Design review of an antibody Fv against UPF0213 protein HQ_3675A

The target was UPF0213 protein HQ_3675A from Haloquadratum walsbyi.

Target sequence, possibly a single domain of the protein: MNDYHYVYIVECSDESLYTGYTTDVERRVREHNAGEGAKYTRGRTPVQLVHFECFDTRSAALSREHEIKSYTREKKQQLAEEGTDINQP

Starting Fv, numbered sequentially along each chain: VH: QVQLVQSGAEVKKPGASVKVSCKASGYTFTDYRINWMRQAPGQGLEWMGWIDPKKGKTTYADKFQGRVTFTLDTSISTAYMELSRLRSDDTAVYYCARLWNIRALDLDNRDIWGQGTLVTVSS VL: DVVMTQSPLSLPVTLGQPASISCRSSQSLLGPSNNNYLHWYLQKPGQSPQLLIYLALIRESGVPDRFSGSGSGTDFTLKISRVEAEDVGVYYCMQTKQRPYTFGQGTKLEIK

Computed backbone of the complex, before any changes:
Amino acid sequence: MNDYHYVYIVECSDESLYTGYTTDVERRVREHNAGEGAKYTRGRTPVQLVHFECFDTRSAALSREHEIKSYTREKKQQLAEEGTDINQP
Amino acid sequence: QVQLVQSGAEVKKPGASVKVSCKASGYTFTDYRINWMRQAPGQGLEWMGWIDPKKGKTTYADKFQGRVTFTLDTSISTAYMELSRLRSDDTAVYYCARLWNIRALDLDNRDIWGQGTLVTVSS
Amino acid sequence: DVVMTQSPLSLPVTLGQPASISCRSSQSLLGPSNNNYLHWYLQKPGQSPQLLIYLALIRESGVPDRFSGSGSGTDFTLKISRVEAEDVGVYYCMQTKQRPYTFGQGTKLEIK
């Protein structure tokens, strides 16, 4: 049993960007949209997944989450927009 | 159900052209690119390029630039691949595919491939 | 172009035994978003290719958990923990890091 670890970014209804960690991106987005997610995203639903990264270990994912949370909105937006061709082959 | 259905097999002479259709159903056609691949008999897969239905943008692998054209008819959710100046080494099964997409509206990142279209080029 | 090299090209396996397929790229497939743009496909006899693993690690929906992907950069591995009869076919790795997208030569898995 090998759980995947994800760092993700959602775009909120007010176009703000929220970064999180999860083991299941689809479930977590559903939680946000049901008002059961983070305090920040409550009142800013619906949210849309705009970026994720997959890691073999929880520690690597959490380290990356911490790094991305320190980014400016512009840098998070650049990250979400990079590799449009790569993200949709 | 989501599917891509391709036109039937073709037999062509060297120097002719072939146009293969790929009809999409079960999803929003304009949200996803259509990729084209081919596979010569007993050989591996080769990417030919893609077309973006939303903007009509095309990308062709250099090997096929100048001989292949991707088009679409969004009113019937159909993509087309036309290959001109056919040679015997163009004999292959041609596939259209909607490949995975990290930014899809749902998180079901499914690849969907057409059933393939055999194009035989013989003198 | 990014050259994708698979090994072995032929892989006879006894039912219920593990199998492992290697894929090596001529350039790093690690993208600016810290994902590896390496994907694994299975083409069963007489069928279109089907996606098994994308971004090196993630199983496609409906793919049994006996399939797993690993690796980063230029070296990648697909593992099957216990081979079943339905796993017969040709396995391809594919990169989408840069155009043209390229496939490995294929690994034919057979039950011996």
């Amino acid at each position: 049993m090998n759980d995947y670890h994800y760092v993700y970014i959602v775009e909120c209804s007010d176009e703000s960007l929220y970064t999180g960690y999860t083991t299941d991106v689809e479930r977590r987005v559903r939680e946000h949209n049901a008002g059961e997610g983070a305090k920040y995203t409550r009142g800013r639903t619906p949210v849309q997944l705009v970026h994720f990264e997959c890691f073999d270990t929880r520690s690597a994912a959490l380290s990356r989450e911490h790094e991305i949370k320190s980014y400016t909105r512009e840098k998070k937006q650049q990250l979400a927009e990079e590799g449009t061709d790569i993200n949709q082959p | 159900q989501v599917q891509l259905v391709q036109s039937g097999a073709e037999v062509k002479k060297p120097g002719a052209s072939v146009k293969v259709s790929c009809k999409a159903s079960g999803y929003t056609f304009t949200d996803y690119r259509i990729n084209w691949m081919r596979q010569a008999p007993g050989q591996g897969l080769e990417w030919m390029g893609w077309i973006d239905p939303k903007k009509g943008k095309t990308t062709y692998a250099d090997k096929f630039q100048g001989r292949v054209t991707f088009t679409l008819d969004t009113s019937i959710s159909t993509a087309y691949m036309e290959l001109s100046r056919l040679r015997s080494d163009d004999t292959a099964v041609y596939y259209c595919a909607r490949l995975w997409n990290i930014r899809a509206l749902d998180l079901d990142n499914r690849d969907i491939w057409g059933q393939g279209t055999l194009v035989t080029v013989s003198s | 172009d990014v050259v994708m090299t698979q090994s072995p090209l032929s892989l006879p396996v006894t039912l219920g035994q593990p199998a492992s397929i290697s894929c090596r790229s001529s350039q790093s497939l690690l993208g600016p978003s810290n994902n590896n743009y390496l994907h694994w496909y299975l083409q069963k006899p007489g069928q279109s290719p089907q996606l098994l693993i994308y971004l090196a690690l993630i199983r496609e929906s409906g793919v049994p958990d006996r399939f797993s992907g690993s690796g980063s950069g230029t070296d990648f591995t697909l593992k099957i923990s216990r081979v079943e009869a339905e796993d017969v076919g040709v396995y391809y790795c594919m990169q989408t890091k840069q155009r043209p997208y390229t496939f490995g030569q294929g690994t034919k898995l057979e039950i011996k």

All structures and changes in binding were predicted by computation, and none was confirmed by measurement.

The first trial made light L57R in CDR-L2, and this variant, set against the starting design, was predicted to be a stronger binder. Light Leu57 had rested against target Tyr4, Cys54 and Asp56. Arginine kept the backbone hydrogen bond to target Tyr4 and formed a salt bridge with target Asp56. Giving that carboxylate a positive partner probably explained the gain, although the pose also moved and the heavy chain lost contacts with target Pro89. This design became the baseline.

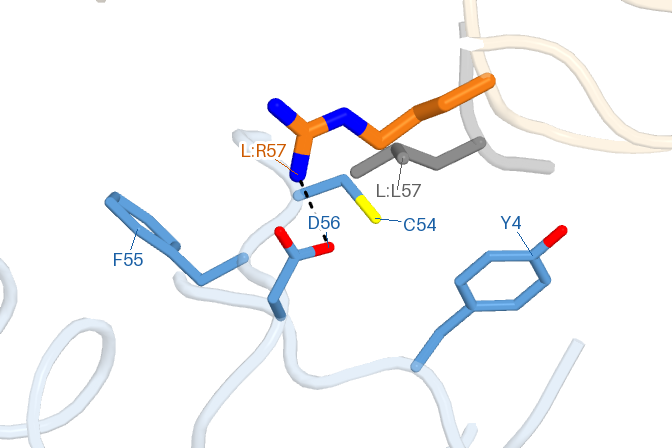
Light L57R, with the old side chain in gray, the new one in orange, and target Tyr4, Cys54, Phe55 and Asp56 in blue. Here and below, any dashes link polar atoms that lie close in one sampled model; some don't hold up in repeat predictions, and the text doesn't count them.

In the second trial, the predicted effect of heavy L105P, judged against the baseline, was neutral. This CDR-H3 leucine had only grazed target Leu49, and proline likewise only grazed target Gln48. The side chain apparently had little contact to lose in this pose, and leucine was retained.

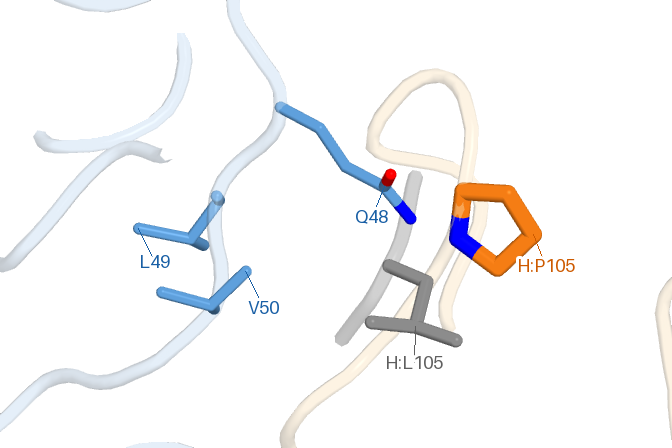
Heavy L105P beside target Gln48, Leu49 and Val50.

The third trial combined light I58L and light R99K, which together strengthened the modelled association relative to the baseline. In CDR-L2, light Ile58 had lain against target Tyr6, Phe52 and Cys54, whereas leucine met an entirely aromatic set, target Tyr4, Tyr6 and Phe52. In CDR-L3, light Lys99 preserved the salt bridge that arginine had made with target Asp85. A better fit to the aromatic patch was plausible, but this trial alone could not divide the credit. Both mutations entered the baseline.

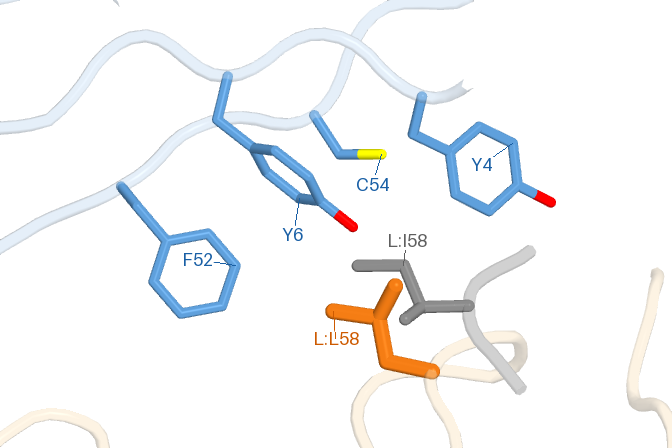
Light I58L among target Tyr4, Tyr6, Phe52 and Cys54.

Heavy D108N with light T96S, the fourth trial, was predicted to weaken binding. Neither side chain at heavy position 108, in CDR-H3, made lasting contact with the target. Light Thr96 in CDR-L3 had leaned on target Ile86, while serine, a methyl group smaller, only brushed target Asp85 and Ile86. Heavy Arg33 also lost its salt bridge to target Asp85. The decline could not be assigned to either mutation, and both were dropped.

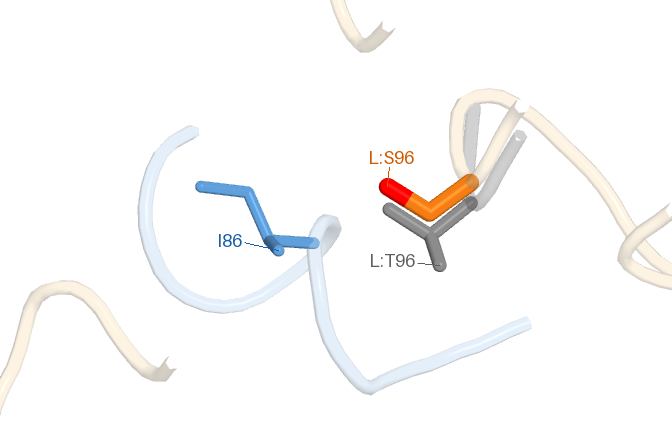
Light T96S next to target Ile86.

The light T96V variant of the fifth trial was computed to bind about as well as the baseline. Valine keeps the branched shape of threonine without its hydroxyl. In a shifted pose, the earlier packing against target Ile86 gave way to faint contact with target Ile86 and Asn87. The hydroxyl therefore seemed dispensable, but removing it offered no advantage, and threonine stayed.

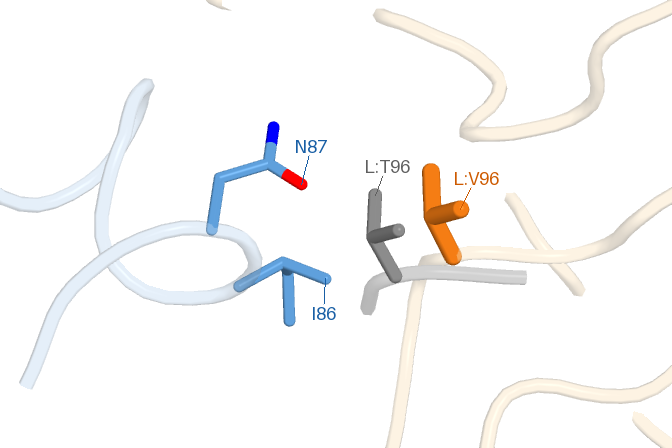
Light T96V next to target Ile86 and Asn87.

In the sixth trial, the effect of heavy R103Y was a predicted reduction in binding. The CDR-H3 arginine had contacted target Val50 and Pro89 and hydrogen-bonded to the backbone of target Asn87. Tyrosine sat against target Val50 and Thr84, with hydrogen bonds to target Gln48 and Ala80 that involved backbone atoms. The pose moved, perhaps to accommodate the rigid ring, but the contacts gave no clear reason for the loss. Arginine was kept.

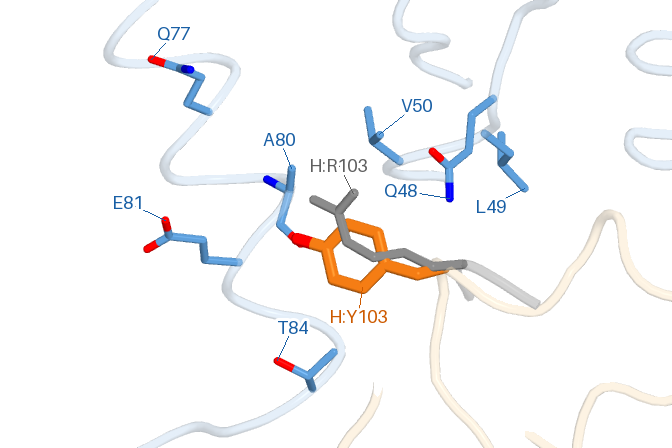
Heavy R103Y with target residues including Gln48, Val50, Ala80 and Thr84.

Relative to the baseline, heavy D108K in the seventh trial left the predicted association about the same. Neither aspartate nor lysine engaged the target consistently. Tolerance of a charge reversal suggested that this position mattered little, and cast some suspicion on light T96S in the fourth trial, although that mutation was never tested alone. The baseline was unchanged.

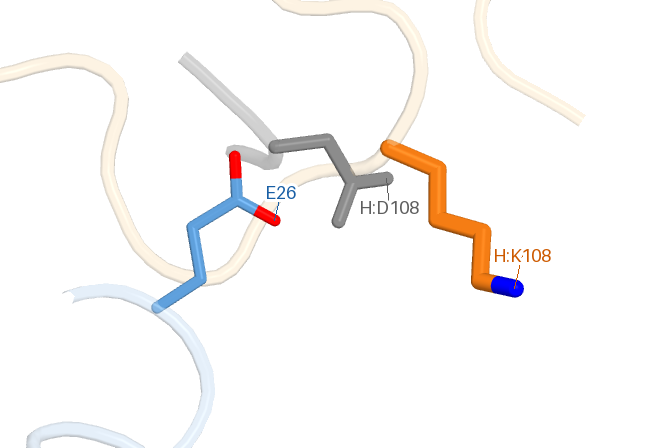
Heavy D108K shown with target Glu26.

Heavy R33K, the eighth trial, had no appreciable effect on computed binding. In CDR-H1, arginine had held target Asp85 through a salt bridge and a hydrogen bond to its backbone. Lysine lacked the salt bridge but reached the backbone of target Asp85, Gln88 and Pro89. One set of polar contacts with the target's tail appeared to substitute for another, and the mutation was not adopted.

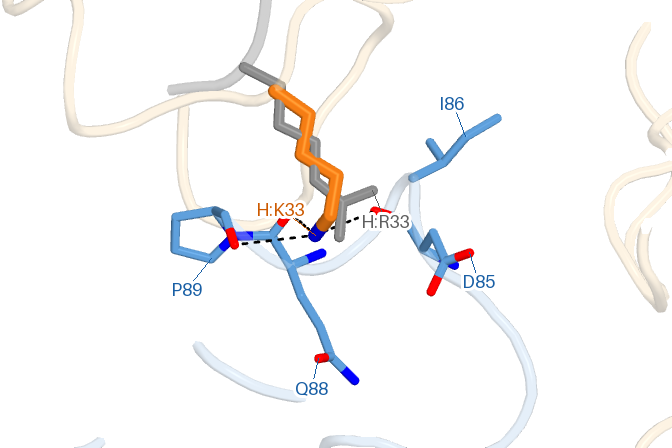
Heavy R33K beside target Asp85, Ile86, Gln88 and Pro89.

The ninth trial's light Y37N variant, set against the baseline, was a weaker binder in the prediction. The CDR-L1 tyrosine had hydrogen-bonded to target Glu82 and Asn87 while lying against target Thr84, Ile86 and Asn87. Asparagine managed only a glancing contact with target Ile86. The short amide probably could not replace the ring's contact with this loop, and tyrosine remained.

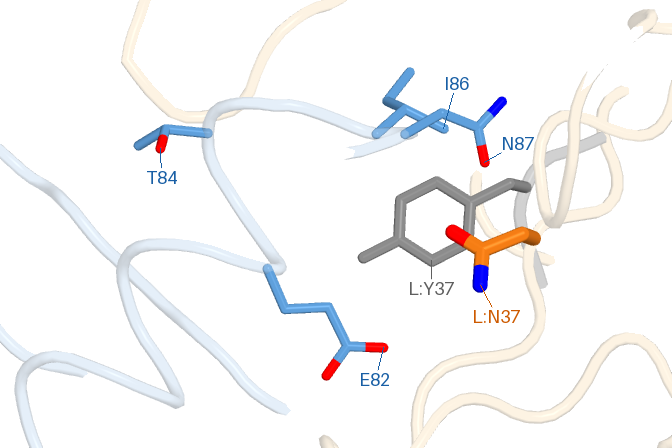
Light Y37N with target Glu82, Thr84, Ile86 and Asn87.

For heavy L105R in the tenth trial, the modelled effect on binding was neutral. In the current baseline, heavy Leu105 made hydrophobic contact with target Val25 and Leu49. Arginine instead lay against target Gln48 and hydrogen-bonded to it. The position seemed able to use either a nonpolar or a polar neighbour, and leucine was left in place.

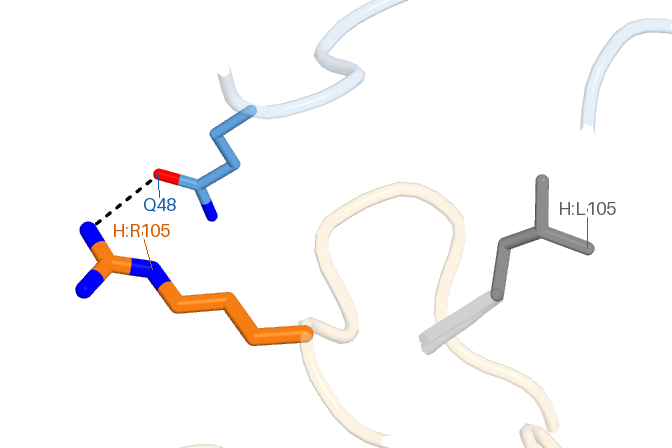
Heavy L105R near target Gln48, with the old binder laid onto the new pose.

The eleventh trial made the reversion light L58I, which weakened the predicted association relative to the baseline. Isoleucine still touched target Tyr4, Tyr6 and Phe52 and added target Cys54, while neighbouring light Arg57 lost its packing against target Tyr4. Because light Lys99 was present on both sides of the comparison, this isolated a benefit of light Leu58, which stayed. The difference probably lay in how the branching of each side chain fitted the aromatic patch.

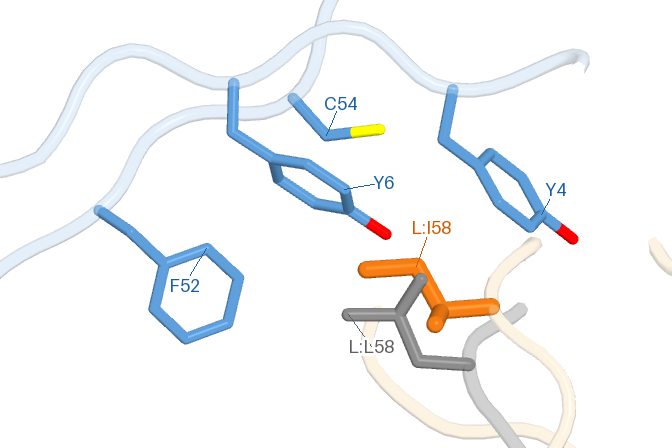
Light L58I among target Tyr4, Tyr6, Phe52 and Cys54.

Light Y37F, the twelfth trial, was predicted to have essentially no effect on binding. Phenylalanine gave up the tyrosine's hydrogen bonds to target Glu82 and Asn87 but stayed against the loop at target Gly83 and Ile86. Taken with the asparagine result, this suggested that contact with the loop mattered more than the hydroxyl. The baseline kept tyrosine.

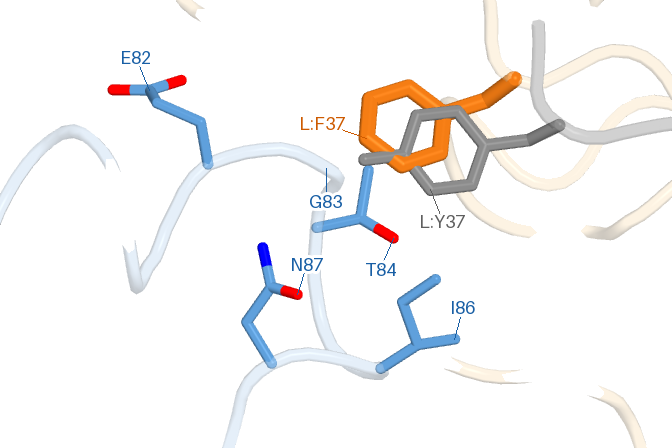
Light Y37F with target Glu82, Gly83, Thr84, Ile86 and Asn87.

The thirteenth trial paired light N35H with light K99H, giving a variant computed to be equivalent to the baseline as a binder. In CDR-L1, light His35 preserved the asparagine's hydrogen bond to the backbone of target Phe52 and added contact with target Phe52 and Glu53. Light His99 exchanged the salt bridge with target Asp85 for packing and a hydrogen bond at target Pro89, and the pose shifted. Gains and losses may have cancelled, and neither mutation was carried forward.

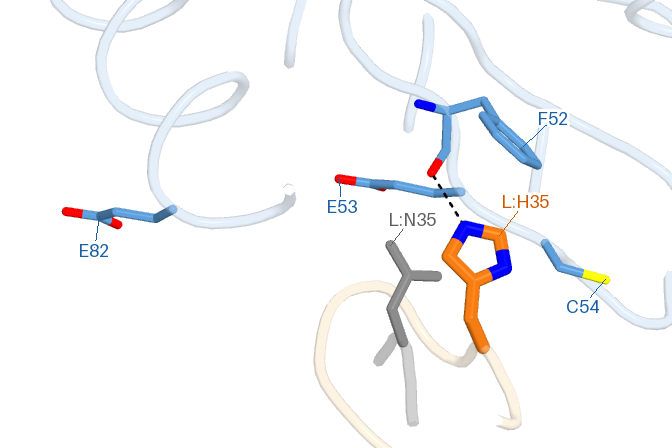
Light N35H beside target Phe52, Glu53, Cys54 and Glu82.

In the fourteenth trial, the effect of light N35S, judged against the baseline, was a large reduction in predicted binding. Serine lost the hydrogen bond to the backbone of target Phe52 and found no stable contact in its place. The pose changed, parting light Tyr37 from target Ile86 and light Leu58 from target Tyr6. Asparagine and histidine could both reach that backbone, so serine was probably too short to supply a bond that helped position the light chain. Asparagine was retained.

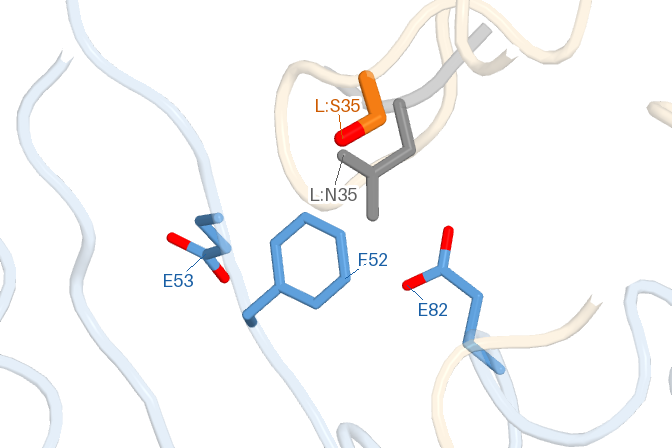
Light N35S beside target Phe52, Glu53 and Glu82.

Relative to the baseline, heavy R33N with light Y37T in the fifteenth trial did not appreciably alter the modelled association. Heavy Asn33 engaged target Asn87 where arginine had engaged target Asp85, and light Thr37 replaced the tyrosine's broad contact with a touch on target Gly83. A shift in pose also brought heavy Asn35 and heavy Trp50 onto the target's tail. A ring at light position 37 was thus not essential in every setting, possibly because the heavy chain compensated here. Neither mutation was kept.

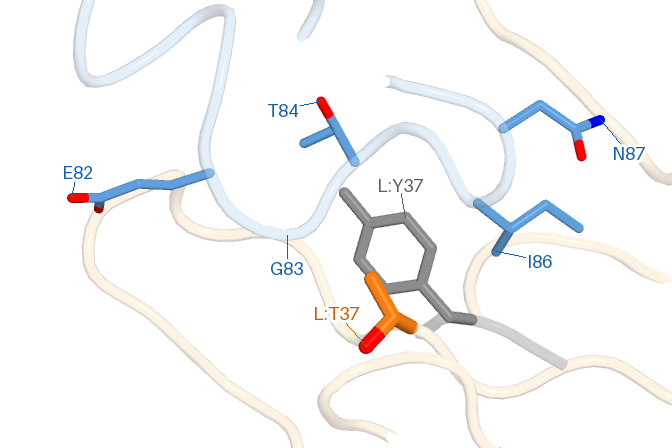
Light Y37T with target Glu82, Gly83, Thr84, Ile86 and Asn87.

Light P32D, the sixteenth trial, was predicted to improve binding. The CDR-L1 proline had scarcely reached target Glu82, whereas the backbone of aspartate hydrogen-bonded to target Arg64 and Glu82. Replacing proline frees a backbone NH and relaxes the loop's geometry. That seemed a likelier explanation than the new negative charge, which sat close to the like charge of target Glu82. The mutation joined the baseline.

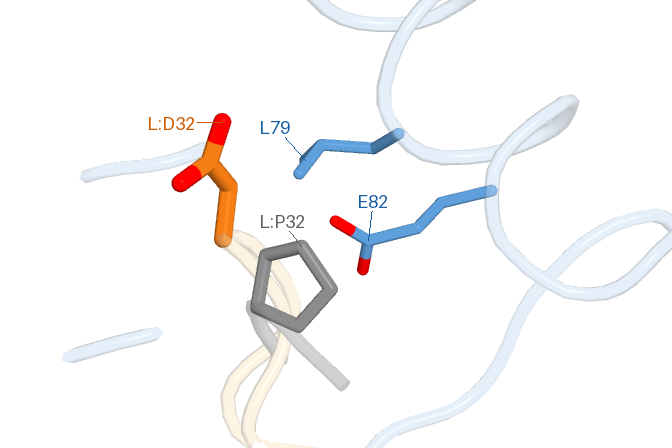
Light P32D near target Leu79 and Glu82.

The seventeenth trial's variant, heavy L105Y with light D32Q, was expected to bind about as well as this new baseline. Heavy Tyr105 extended the leucine's contact with target Val25 and Leu49 to target Glu26 and Phe52, while heavy Arg110 lost a salt bridge to target Glu26. Light Gln32 removed the like-charge pairing and kept the backbone bonds to target Arg64 and Glu82. This fitted a backbone role for light position 32, though the paired mutation prevented a clean test. Neither was adopted.

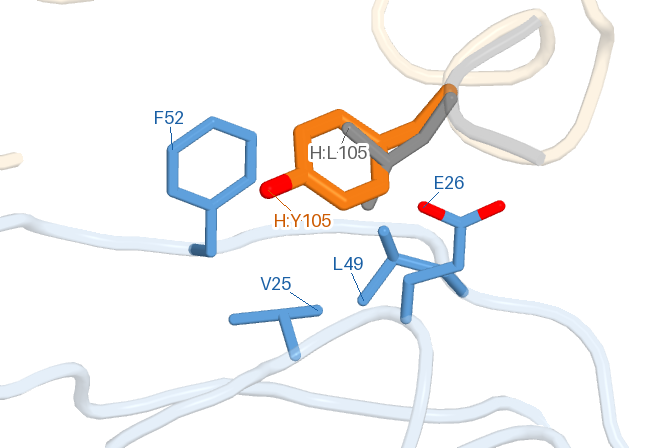
Heavy L105Y among target Val25, Glu26, Leu49 and Phe52.

The computed effect of light N34W in the eighteenth trial was neutral. This CDR-L1 asparagine had only skimmed target Glu53, Phe55 and Arg64, and tryptophan settled against target Arg64. The pose shifted, with heavy Trp50 gaining a hydrogen bond to target Asp85 and heavy Arg110 losing its salt bridge to target Glu26. The extra bulk appeared merely to redistribute contacts, so asparagine stayed.

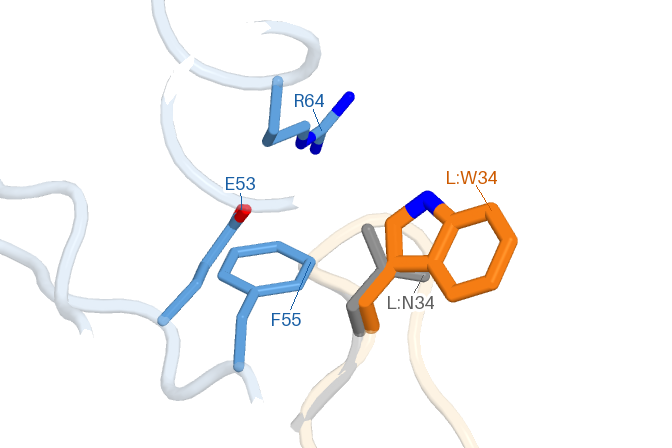
Light N34W near target Glu53, Phe55 and Arg64.

Relative to the baseline, heavy R103Q in the nineteenth trial left the predicted association essentially unchanged. Glutamine lay against target Gln48 and Pro89, just as arginine did in this baseline. Considered alongside the earlier tyrosine variant, this suggested that a flexible polar side chain suited the site and that a positive charge was optional. Arginine was retained.

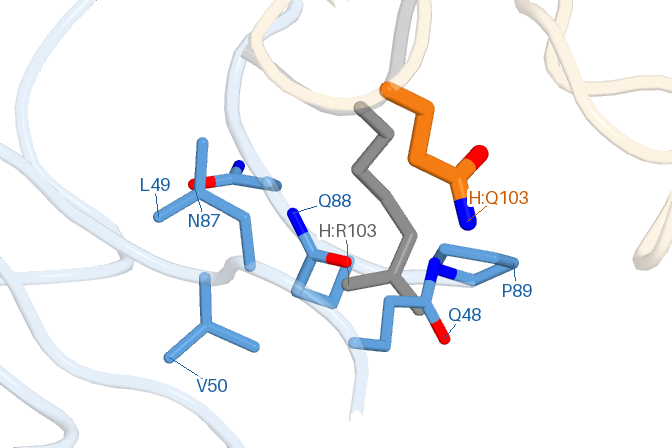
Heavy R103Q with target residues including Gln48, Val50, Asn87 and Pro89.

The best design overall carried light P32D, L57R, I58L and R99K, with the heavy chain unchanged. It was predicted to bind far better than the starting Fv, and its interface was modelled with moderate confidence.

Final Fv: VH: QVQLVQSGAEVKKPGASVKVSCKASGYTFTDYRINWMRQAPGQGLEWMGWIDPKKGKTTYADKFQGRVTFTLDTSISTAYMELSRLRSDDTAVYYCARLWNIRALDLDNRDIWGQGTLVTVSS VL: DVVMTQSPLSLPVTLGQPASISCRSSQSLLGDSNNNYLHWYLQKPGQSPQLLIYLARLRESGVPDRFSGSGSGTDFTLKISRVEAEDVGVYYCMQTKQKPYTFGQGTKLEIK

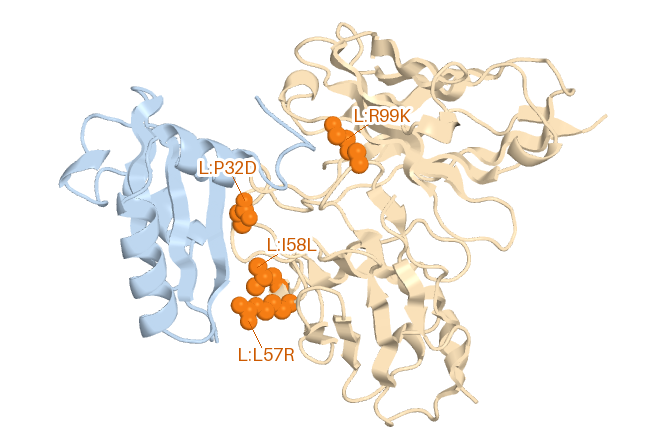
The whole final complex, with the target in pale blue, the binder in pale orange, and side chains that differ from the start as orange spheres.

The predictions favored a binder centred on target Phe52 and its surroundings. Heavy Trp100, heavy Ile102 and light Leu55 supplied hydrophobic contact there, although none was varied. The clearest preferences were in the light chain: leucine at position 58 against target Tyr4, Tyr6 and Phe52, arginine at position 57 opposite target Asp56, and a side chain at position 35 able to hydrogen-bond to the backbone of target Phe52. Light position 32 appeared to need a backbone free to bond with target Arg64 and Glu82. At light position 37, either tyrosine or phenylalanine maintained contact with the target loop around Gly83.

The predictions were more permissive elsewhere. Light Lys99 and heavy Arg33 met target Asp85, but some variants lost a salt bridge there without a net penalty. Heavy position 103 accepted arginine or glutamine, heavy position 105 took varied side chains, and heavy position 108 tolerated a charge reversal. The main substitution to avoid was serine at light position 35. Also disfavored were asparagine at light 37, isoleucine at light 58, tyrosine at heavy 103, and heavy D108N combined with light T96S. Added bulk alone brought no predicted gain, and the favored changes appeared to be those that matched a target charge, fitted the aromatic patch or opened the backbone to hydrogen bonding.